# Fitting an antibody to the helices of a PadR regulator

The surface covered by this antibody was mostly helical: a nonpolar patch with acidic side chains on one side and an arginine–lysine pair on the other. It belonged to a bacterial PadR family transcriptional regulator.

Target sequence: MAAPNVYDSACSARLALELIASKWAMLILPALSAGPMRNSALLRKIGGISQKMLTQTLKDLERNGLVIRRDMQTVPPHVEYSLSKLGASLSEALITLDLWAERYSDDLDAARGRFDAGLRP

Starting antibody Fv: VH: EVQLQESGPGLVKPSQSLSLTCTVTGYSIDLPYHLNWLRQLPGNKLEWMGYINNAGDTFYNPSLKRRISITRDTSKNQFFLQLNSVTTEDTATYYCARGRWLAPSVLAYWGQGTSVTVSS VL: DIQMTQTTSSLSASLGDRVTISCRASQDLSKGLNWYQQKPDGTVKLLIYYISHLNSGVPSRFSGSGSGTDYSLTISNLDQDDIATYFCQQAYNEPLTFGGGTKLEIK

Computed backbone of the complex, before any changes:
Amino acid sequence: MAAPNVYDSACSARLALELIASKWAMLILPALSAGPMRNSALLRKIGGISQKMLTQTLKDLERNGLVIRRDMQTVPPHVEYSLSKLGASLSEALITLDLWAERYSDDLDAARGRFDAGLRP
Amino acid sequence: EVQLQESGPGLVKPSQSLSLTCTVTGYSIDLPYHLNWLRQLPGNKLEWMGYINNAGDTFYNPSLKRRISITRDTSKNQFFLQLNSVTTEDTATYYCARGRWLAPSVLAYWGQGTSVTVSS
Amino acid sequence: DIQMTQTTSSLSASLGDRVTISCRASQDLSKGLNWYQQKPDGTVKLLIYYISHLNSGVPSRFSGSGSGTDYSLTISNLDQDDIATYFCQQAYNEPLTFGGGTKLEIK
Repeated sequence: MAAPNVYDSACSARLALELIASKWAMLILPALSAGPMRNSALLRKIGGISQKMLTQTLKDLERNGLVIRRDMQTVPPHVEYSLSKLGASLSEALITLDLWAERYSDDLDAARGRFDAGLRP
Repeated sequence: EVQLQESGPGLVKPSQSLSLTCTVTGYSIDLPYHLNWLRQLPGNKLEWMGYINNAGDTFYNPSLKRRISITRDTSKNQFFLQLNSVTTEDTATYYCARGRWLAPSVLAYWGQGTSVTVSS
Repeated sequence: DIQMTQTTSSLSASLGDRVTISCRASQDLSKGLNWYQQKPDGTVKLLIYYISHLNSGVPSRFSGSGSGTDYSLTISNLDQDDIATYFCQQAYNEPLTFGGGTKLEIK
């Protein structure tokens, strides 16, 4: 495989970055770091996501090798989703972003407050 | 800054219902965070009771399922615990807590706790 | 339900010491293991989540490690502010469950 180039539309690195631009992928990957989950557990965990959006996002993540879908082949049926090794690596990057957001939340709130009051300072 | 604070009666009689309020400041509870209730029983036993998410869905600890209700009022930025048919075994310090955005079962913000005694 | 066991209920150490608090789960947790500090006044703070990620504002002398069923919280260079009870919590599966706590006292 050629060296990764996020500015090449066919490059796998670019496709992974485009995936995490999705709000739902950003929420699903760190949730799965805690452990495998069924579709219904993810639906509860990620408040506000529709079943359709969850299913589509999980398919996209599986297609890109970030999530593993595992049919336990039991009765009743039991399907779980987990992170691949690659998905776990990407989830670590998202956790770092989460820590950044938390660390600078006061600064972000202050900036937003100044903007909202900017018609009056 | 995010703050949570529990309030409610400190004494409840057996067979009655325990009702607690968590008042949230510093963010809107419409945002996609899990809002949890927990309690600490005698002997340092922490027990997760359940959560309500930003869509209003709830999930309860099976040990409490028939007795517990978690609700919210977004206009007051509050969420509530109701525990029915209490016994002296429900005597505990009760906490409300908020999960992290990207890791909702990670309890990043806690209230200071409120002591509830169940006694006749 | 996943059982979380902290076999050491109480631990004494001197200022400046390095201590390790252990936590055992009844099953593999993947990354779903968190640590909390409860001060004597009852206030609770998140220290570490997903085994090893320090929460914002937590001193770097706290660290977490482990995998499978065995997890550890290490506190280096013990400080007076570290007098507390430490709890592990699994986030792998609901219901979320906690260890019994390890009370740290400084001699």

Every structure and outcome here was computed, with no assay behind it. Antibody residues are marked VH or VL and numbered sequentially along each chain; unmarked residues are the target's. Each variant was built on, and compared with, the best design so far, called the working design.

## 1. VL Tyr50 to Gly and VL Glu94 to Asp

VL Tyr50 hydrogen-bonded to the Pro30 backbone and lay against Ser33, Ala34 and Ile95, while VL Glu94 formed salt bridges with Arg44 and Lys45. With Gly and Asp in their places, predicted engagement faded sharply.

No reliable binding pose emerged. Losing the ring and shortening the acid's reach may have weakened two anchors at once.

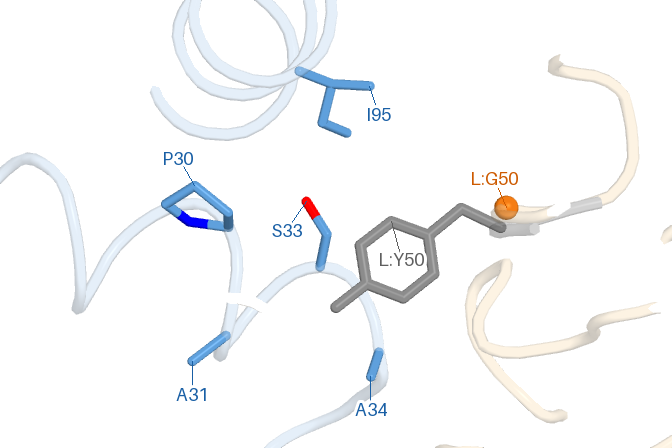
VL Tyr50 to Gly, overlaid on the earlier pose, with the old side chain gray, the new residue orange and target residues Pro30, Ser33, Ala34 and Ile95 blue. Here and below, any dashes link polar atoms that lie close in one sampled model; the text follows the consensus of the predictions, so the two can differ.

## 2. VH Phe59 to Leu and VL His53 to Arg

VH Phe59 rested on Arg44, and VL His53 hydrogen-bonded to Glu92 while touching Ile95. Modeling suggested that Leu and Arg at these positions greatly loosened binding.

The antibody could not be placed with confidence. Arginine might seem a natural partner for Glu92, but it may have been too long, or leucine may have covered Arg44 less well than a flat ring.

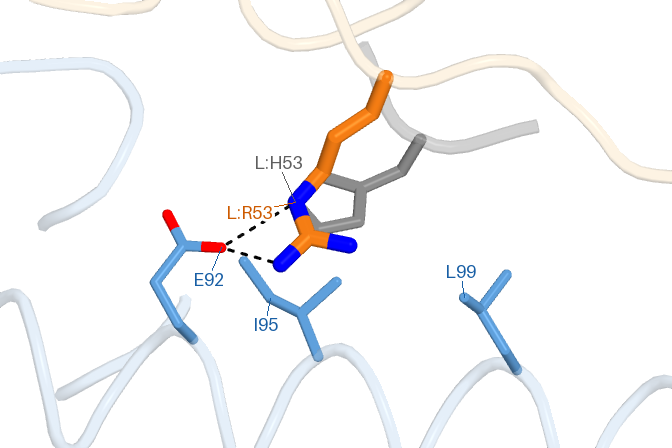
VL His53 to Arg, with target residues Glu92, Ile95 and Leu99.

## 3. VL Leu54 to Tyr and VL Glu94 to Gln

VL Leu54 only grazed Leu99, whereas VL Glu94 paired with Arg44 and Lys45. Substituting Tyr and Gln was predicted to weaken binding severely.

The pose was uncertain. Glutamine keeps glutamate's length but not its charge, so lost salt bridges were a plausible cause, as was the bulkier tyrosine.

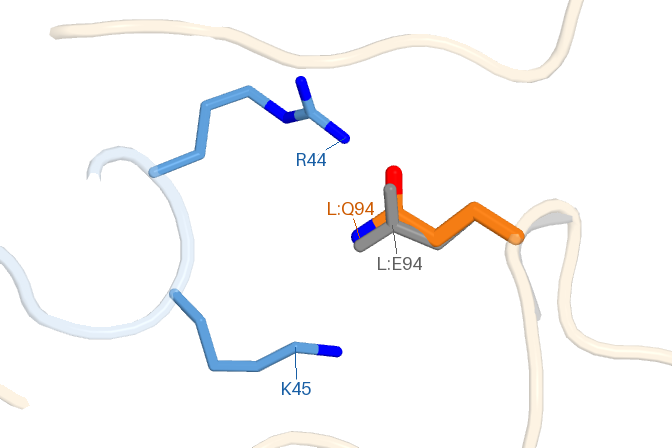
VL Glu94 to Gln, overlaid on the earlier pose beside target residues Arg44 and Lys45.

## 4. VH Ala55 to Phe and VH Pro104 to Gly

VH Ala55 brushed Gly48, and VH Pro104 sat against Lys45. The variant carrying Phe and Gly was expected to engage the target far more weakly.

It had no dependable pose. Glycine may have made CDR-H3 too flexible, or phenylalanine may have crowded the target's glycine loop.

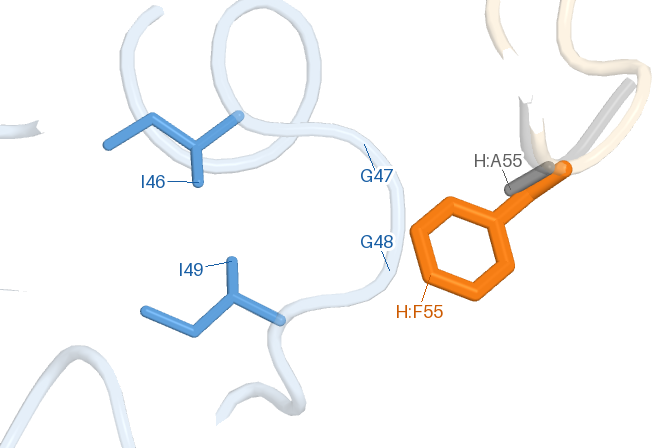
VH Ala55 to Phe, overlaid on the earlier pose near target residues Ile46, Gly47, Gly48 and Ile49.

## 5. VH Asn54 to Gln and VH Leu102 to Phe

VH Asn54 lightly touched Gly47 and Gly48, while VH Leu102 nestled among Met26, Leu27, Pro30 and Asp98. Enlarging them to Gln and Phe loosened modeled binding considerably.

The new contacts could not be trusted. Since leucine already had neighbors on several sides, a rigid ring may not have fitted.

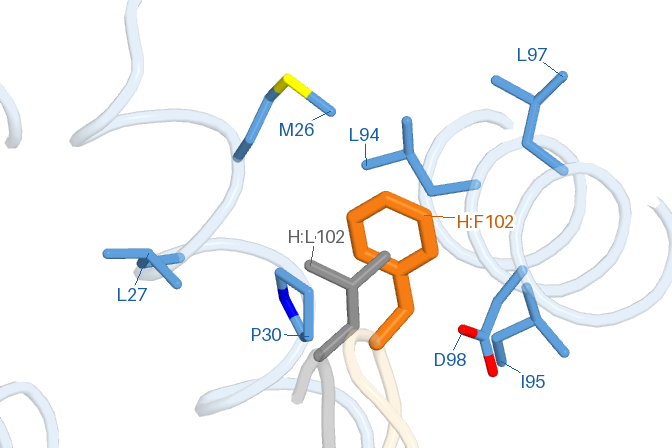
VH Leu102 to Phe, among target residues including Met26, Leu27, Pro30 and Asp98.

## 6. VH Trp101 to Asn and VL Asn55 to Gln

VH Trp101 leaned on Met26 and Leu27, and VL Asn55 scarcely reached Leu99. Replacing them with Asn and Gln was predicted to strengthen binding, and both substitutions entered the working design.

VH Asn101 hydrogen-bonded to Asp98, and VL Gln55 to Glu102. VL Ser56 also settled against Glu102 with a hydrogen bond, while VH Tyr109 lost its packing there. Polar partners for the acidic helix apparently outweighed the lost tryptophan contacts, though neither substitution could be credited alone.

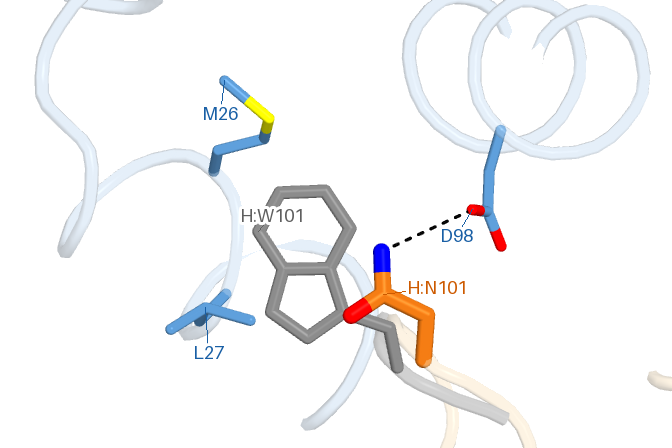
VH Trp101 to Asn, with target residues Met26, Leu27 and Asp98.

## 7. VL Ser30 to Leu and VL Gln55 to Lys

VL Ser30 skimmed the stretch from Ser33 to Pro36, and VL Gln55 hydrogen-bonded to Glu102. With Leu and Lys there, predicted engagement fell steeply.

No convincing pose remained. Leucine may have been too bulky beside the target's loop, or lysine, despite its complementary charge, may have missed glutamine's bonding geometry.

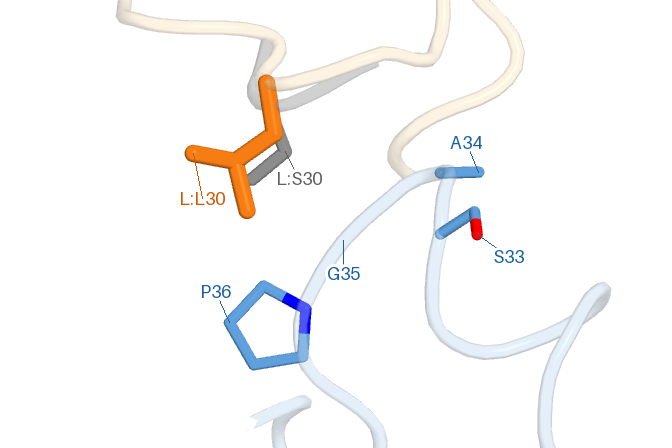
VL Ser30 to Leu, with target residues Ser33, Ala34, Gly35 and Pro36.

## 8. VH Phe59 to Ser and VL Tyr50 to Phe

VH Phe59 covered Arg44, and VL Tyr50 combined ring packing with a hydrogen bond to the Pro30 backbone. The modeled complex suggested that Ser and Phe made binding much looser.

VL Phe50 still met Ser33, Ala34 and Ile95 but lacked the hydrogen bond, and VH Ser59 made no consistent contact. The bond from VL Ser56 to Glu102 and the bridge from VL Glu94 to Lys45 also disappeared. The missing hydroxyl, the missing ring or both probably helped seat the wider interface.

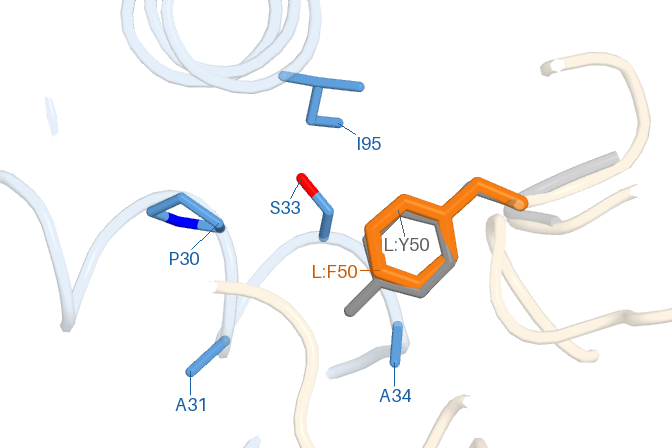
VL Tyr50 to Phe, with target residues Pro30, Ser33, Ala34 and Ile95.

## 9. VH His34 to Leu and VL Ala91 to Ile

VH His34 lay against Lys45 and hydrogen-bonded to its backbone, while VL Ala91 just reached Ala34. Substituting Leu and Ile was predicted to strengthen binding, and both were carried forward.

VH Leu34 kept the packing without the hydrogen bond, and VL Ile91 pressed against Ala34. VH Pro32 gained contact with Gly47, as did VH Pro104 with Ala31. Together, the substitutions seemed to give a snugger nonpolar fit. Lysine is charged only at its tip, and its hydrocarbon stem can suit a leucine.

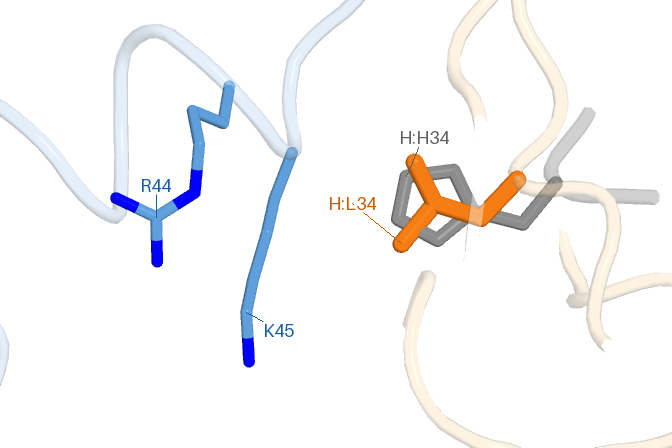
VH His34 to Leu, with target residues Arg44 and Lys45.

## 10. VH Tyr51 to Phe and VL Glu94 to Pro

VH Tyr51 hydrogen-bonded to Arg44, and VL Glu94 bridged to Arg44 and Lys45. The variant with Phe and Pro was expected to engage much less strongly.

The antibody adopted a different pose, with VH Phe51 against Ala34 and VL Pro94 grazing it. Removing two polar partners of Arg44 probably released that side of the interface.

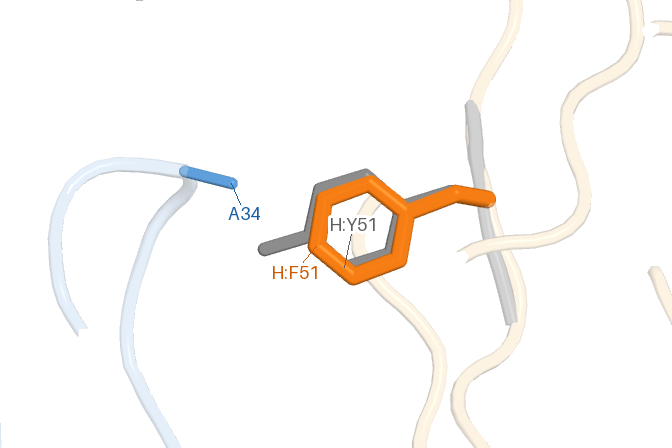
VH Tyr51 to Phe near target residue Ala34, with the earlier antibody overlaid on the new pose.

## 11. VH Tyr51 to His and VH Tyr109 to Phe

These tyrosines hydrogen-bonded to Arg44 and Glu102, respectively. Modeling suggested that His and Phe left binding about the same, and the working design was retained.

VH His51 preserved the bond to Arg44, hinting that hydrogen bonding mattered more there than ring identity. VH Phe109 had no stable contact, so the tyrosine's bond to Glu102 appeared dispensable.

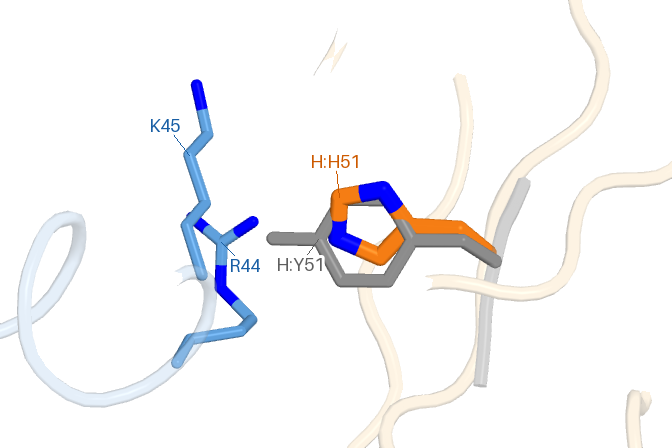
VH Tyr51 to His, with target residues Arg44 and Lys45.

## 12. VH Leu34 to Glu and VL Gly32 to Ser

VH Leu34 rested on Lys45, and VL Gly32 brushed Ser33 and Ala34. Introducing Glu and Ser was predicted to weaken binding greatly.

No pose was reliable. An acid near lysine looks attractive, but burying it may have cost more than a salt bridge could repay. Serine may also have lacked room.

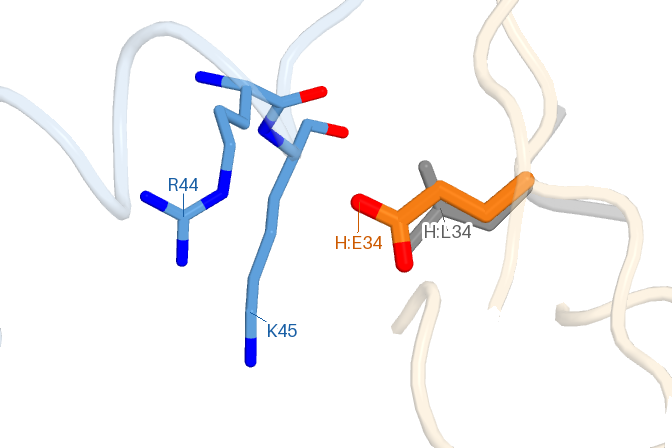
VH Leu34 to Glu, overlaid on the earlier pose beside target residues Arg44 and Lys45.

## 13. VH Leu34 to Gln and VH Phe59 to Trp

VH Leu34 and VH Phe59 lay against Lys45 and Arg44, respectively. With Gln and Trp in their places, predicted engagement dropped sharply.

VH Trp59 still covered Arg44, but VH Gln34 hardly met Lys45, and the contacts of VH Pro32 with Gly47 and VH Pro104 with Ala31 vanished. This was consistent with a nonpolar preference at VH position 34, although tryptophan's bulk could have contributed.

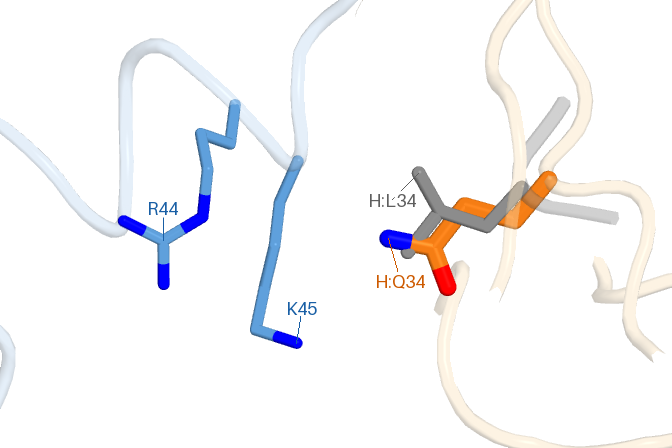
VH Leu34 to Gln, with target residues Arg44 and Lys45.

## 14. VH Leu102 to Ser and VH Ser105 to Tyr

VH Leu102 sat among Met26, Leu27, Pro30 and Asp98, while VH Ser105 hydrogen-bonded to Lys45. The modeled complex suggested far looser binding with Ser and Tyr.

VH Ser102 stayed against Pro30 and Asp98, hydrogen-bonding to the latter, but lost Met26 and Leu27. VH Tyr105 touched Lys45 without a hydrogen bond. VL Ser56 also let go of Glu102, and VL Lys31 lost its packing against Ser33. The new bond apparently could not offset these losses.

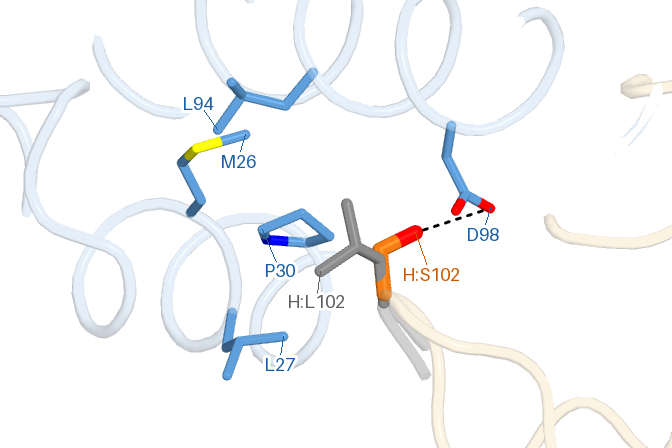
VH Leu102 to Ser, with target residues Met26, Leu27, Pro30 and Asp98.

## What this target wanted from a binder

The best design combined VH His34 to Leu, VH Trp101 to Asn, VL Asn55 to Gln and VL Ala91 to Ile, and was predicted to bind far better than the start.

Final sequence: VH: EVQLQESGPGLVKPSQSLSLTCTVTGYSIDLPYLLNWLRQLPGNKLEWMGYINNAGDTFYNPSLKRRISITRDTSKNQFFLQLNSVTTEDTATYYCARGRNLAPSVLAYWGQGTSVTVSS VL: DIQMTQTTSSLSASLGDRVTISCRASQDLSKGLNWYQQKPDGTVKLLIYYISHLQSGVPSRFSGSGSGTDYSLTISNLDQDDIATYFCQQIYNEPLTFGGGTKLEIK

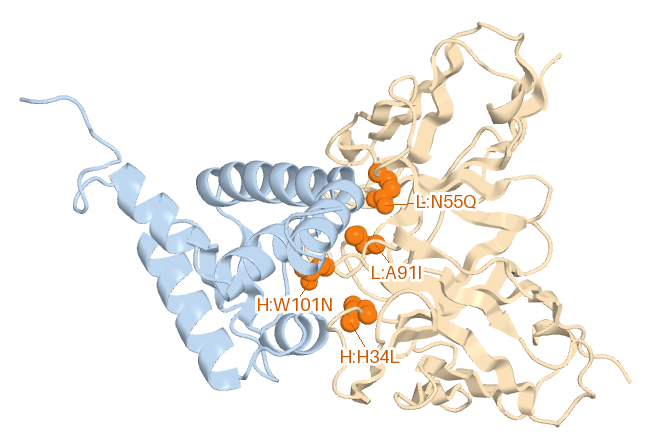
The final complex, with the target pale blue, the antibody pale orange and the substituted side chains as orange spheres.

Because substitutions came in pairs, preferences at single positions remained inferences. On the nonpolar patch, the predictions favored a medium-sized aliphatic residue, VH Leu102, against Met26, Leu27 and Pro30, along with VL Ile91 on Ala34 and VL Tyr50 supplying both ring and hydroxyl.

Around Arg44 and Lys45, they favored a mixture: the long acid VL Glu94, hydrogen bonds from VH Ser105 and from Tyr or His at VH position 51, and nonpolar cover from VH Leu34 and VH Phe59. Along the acidic helix, the favored design set VL Lys31 and VL His53 at Glu92, VH Arg100 at Asp98 and Glu102, and the polar VL Gln55 and VL Ser56 at Glu102.

The predictions argued against shortening or neutralizing VL Glu94, trimming VL Tyr50, resizing VH Phe59 or VH Leu102, and making VH Leu34 polar. They also gave no support to adding a charge merely because an opposite one lay nearby.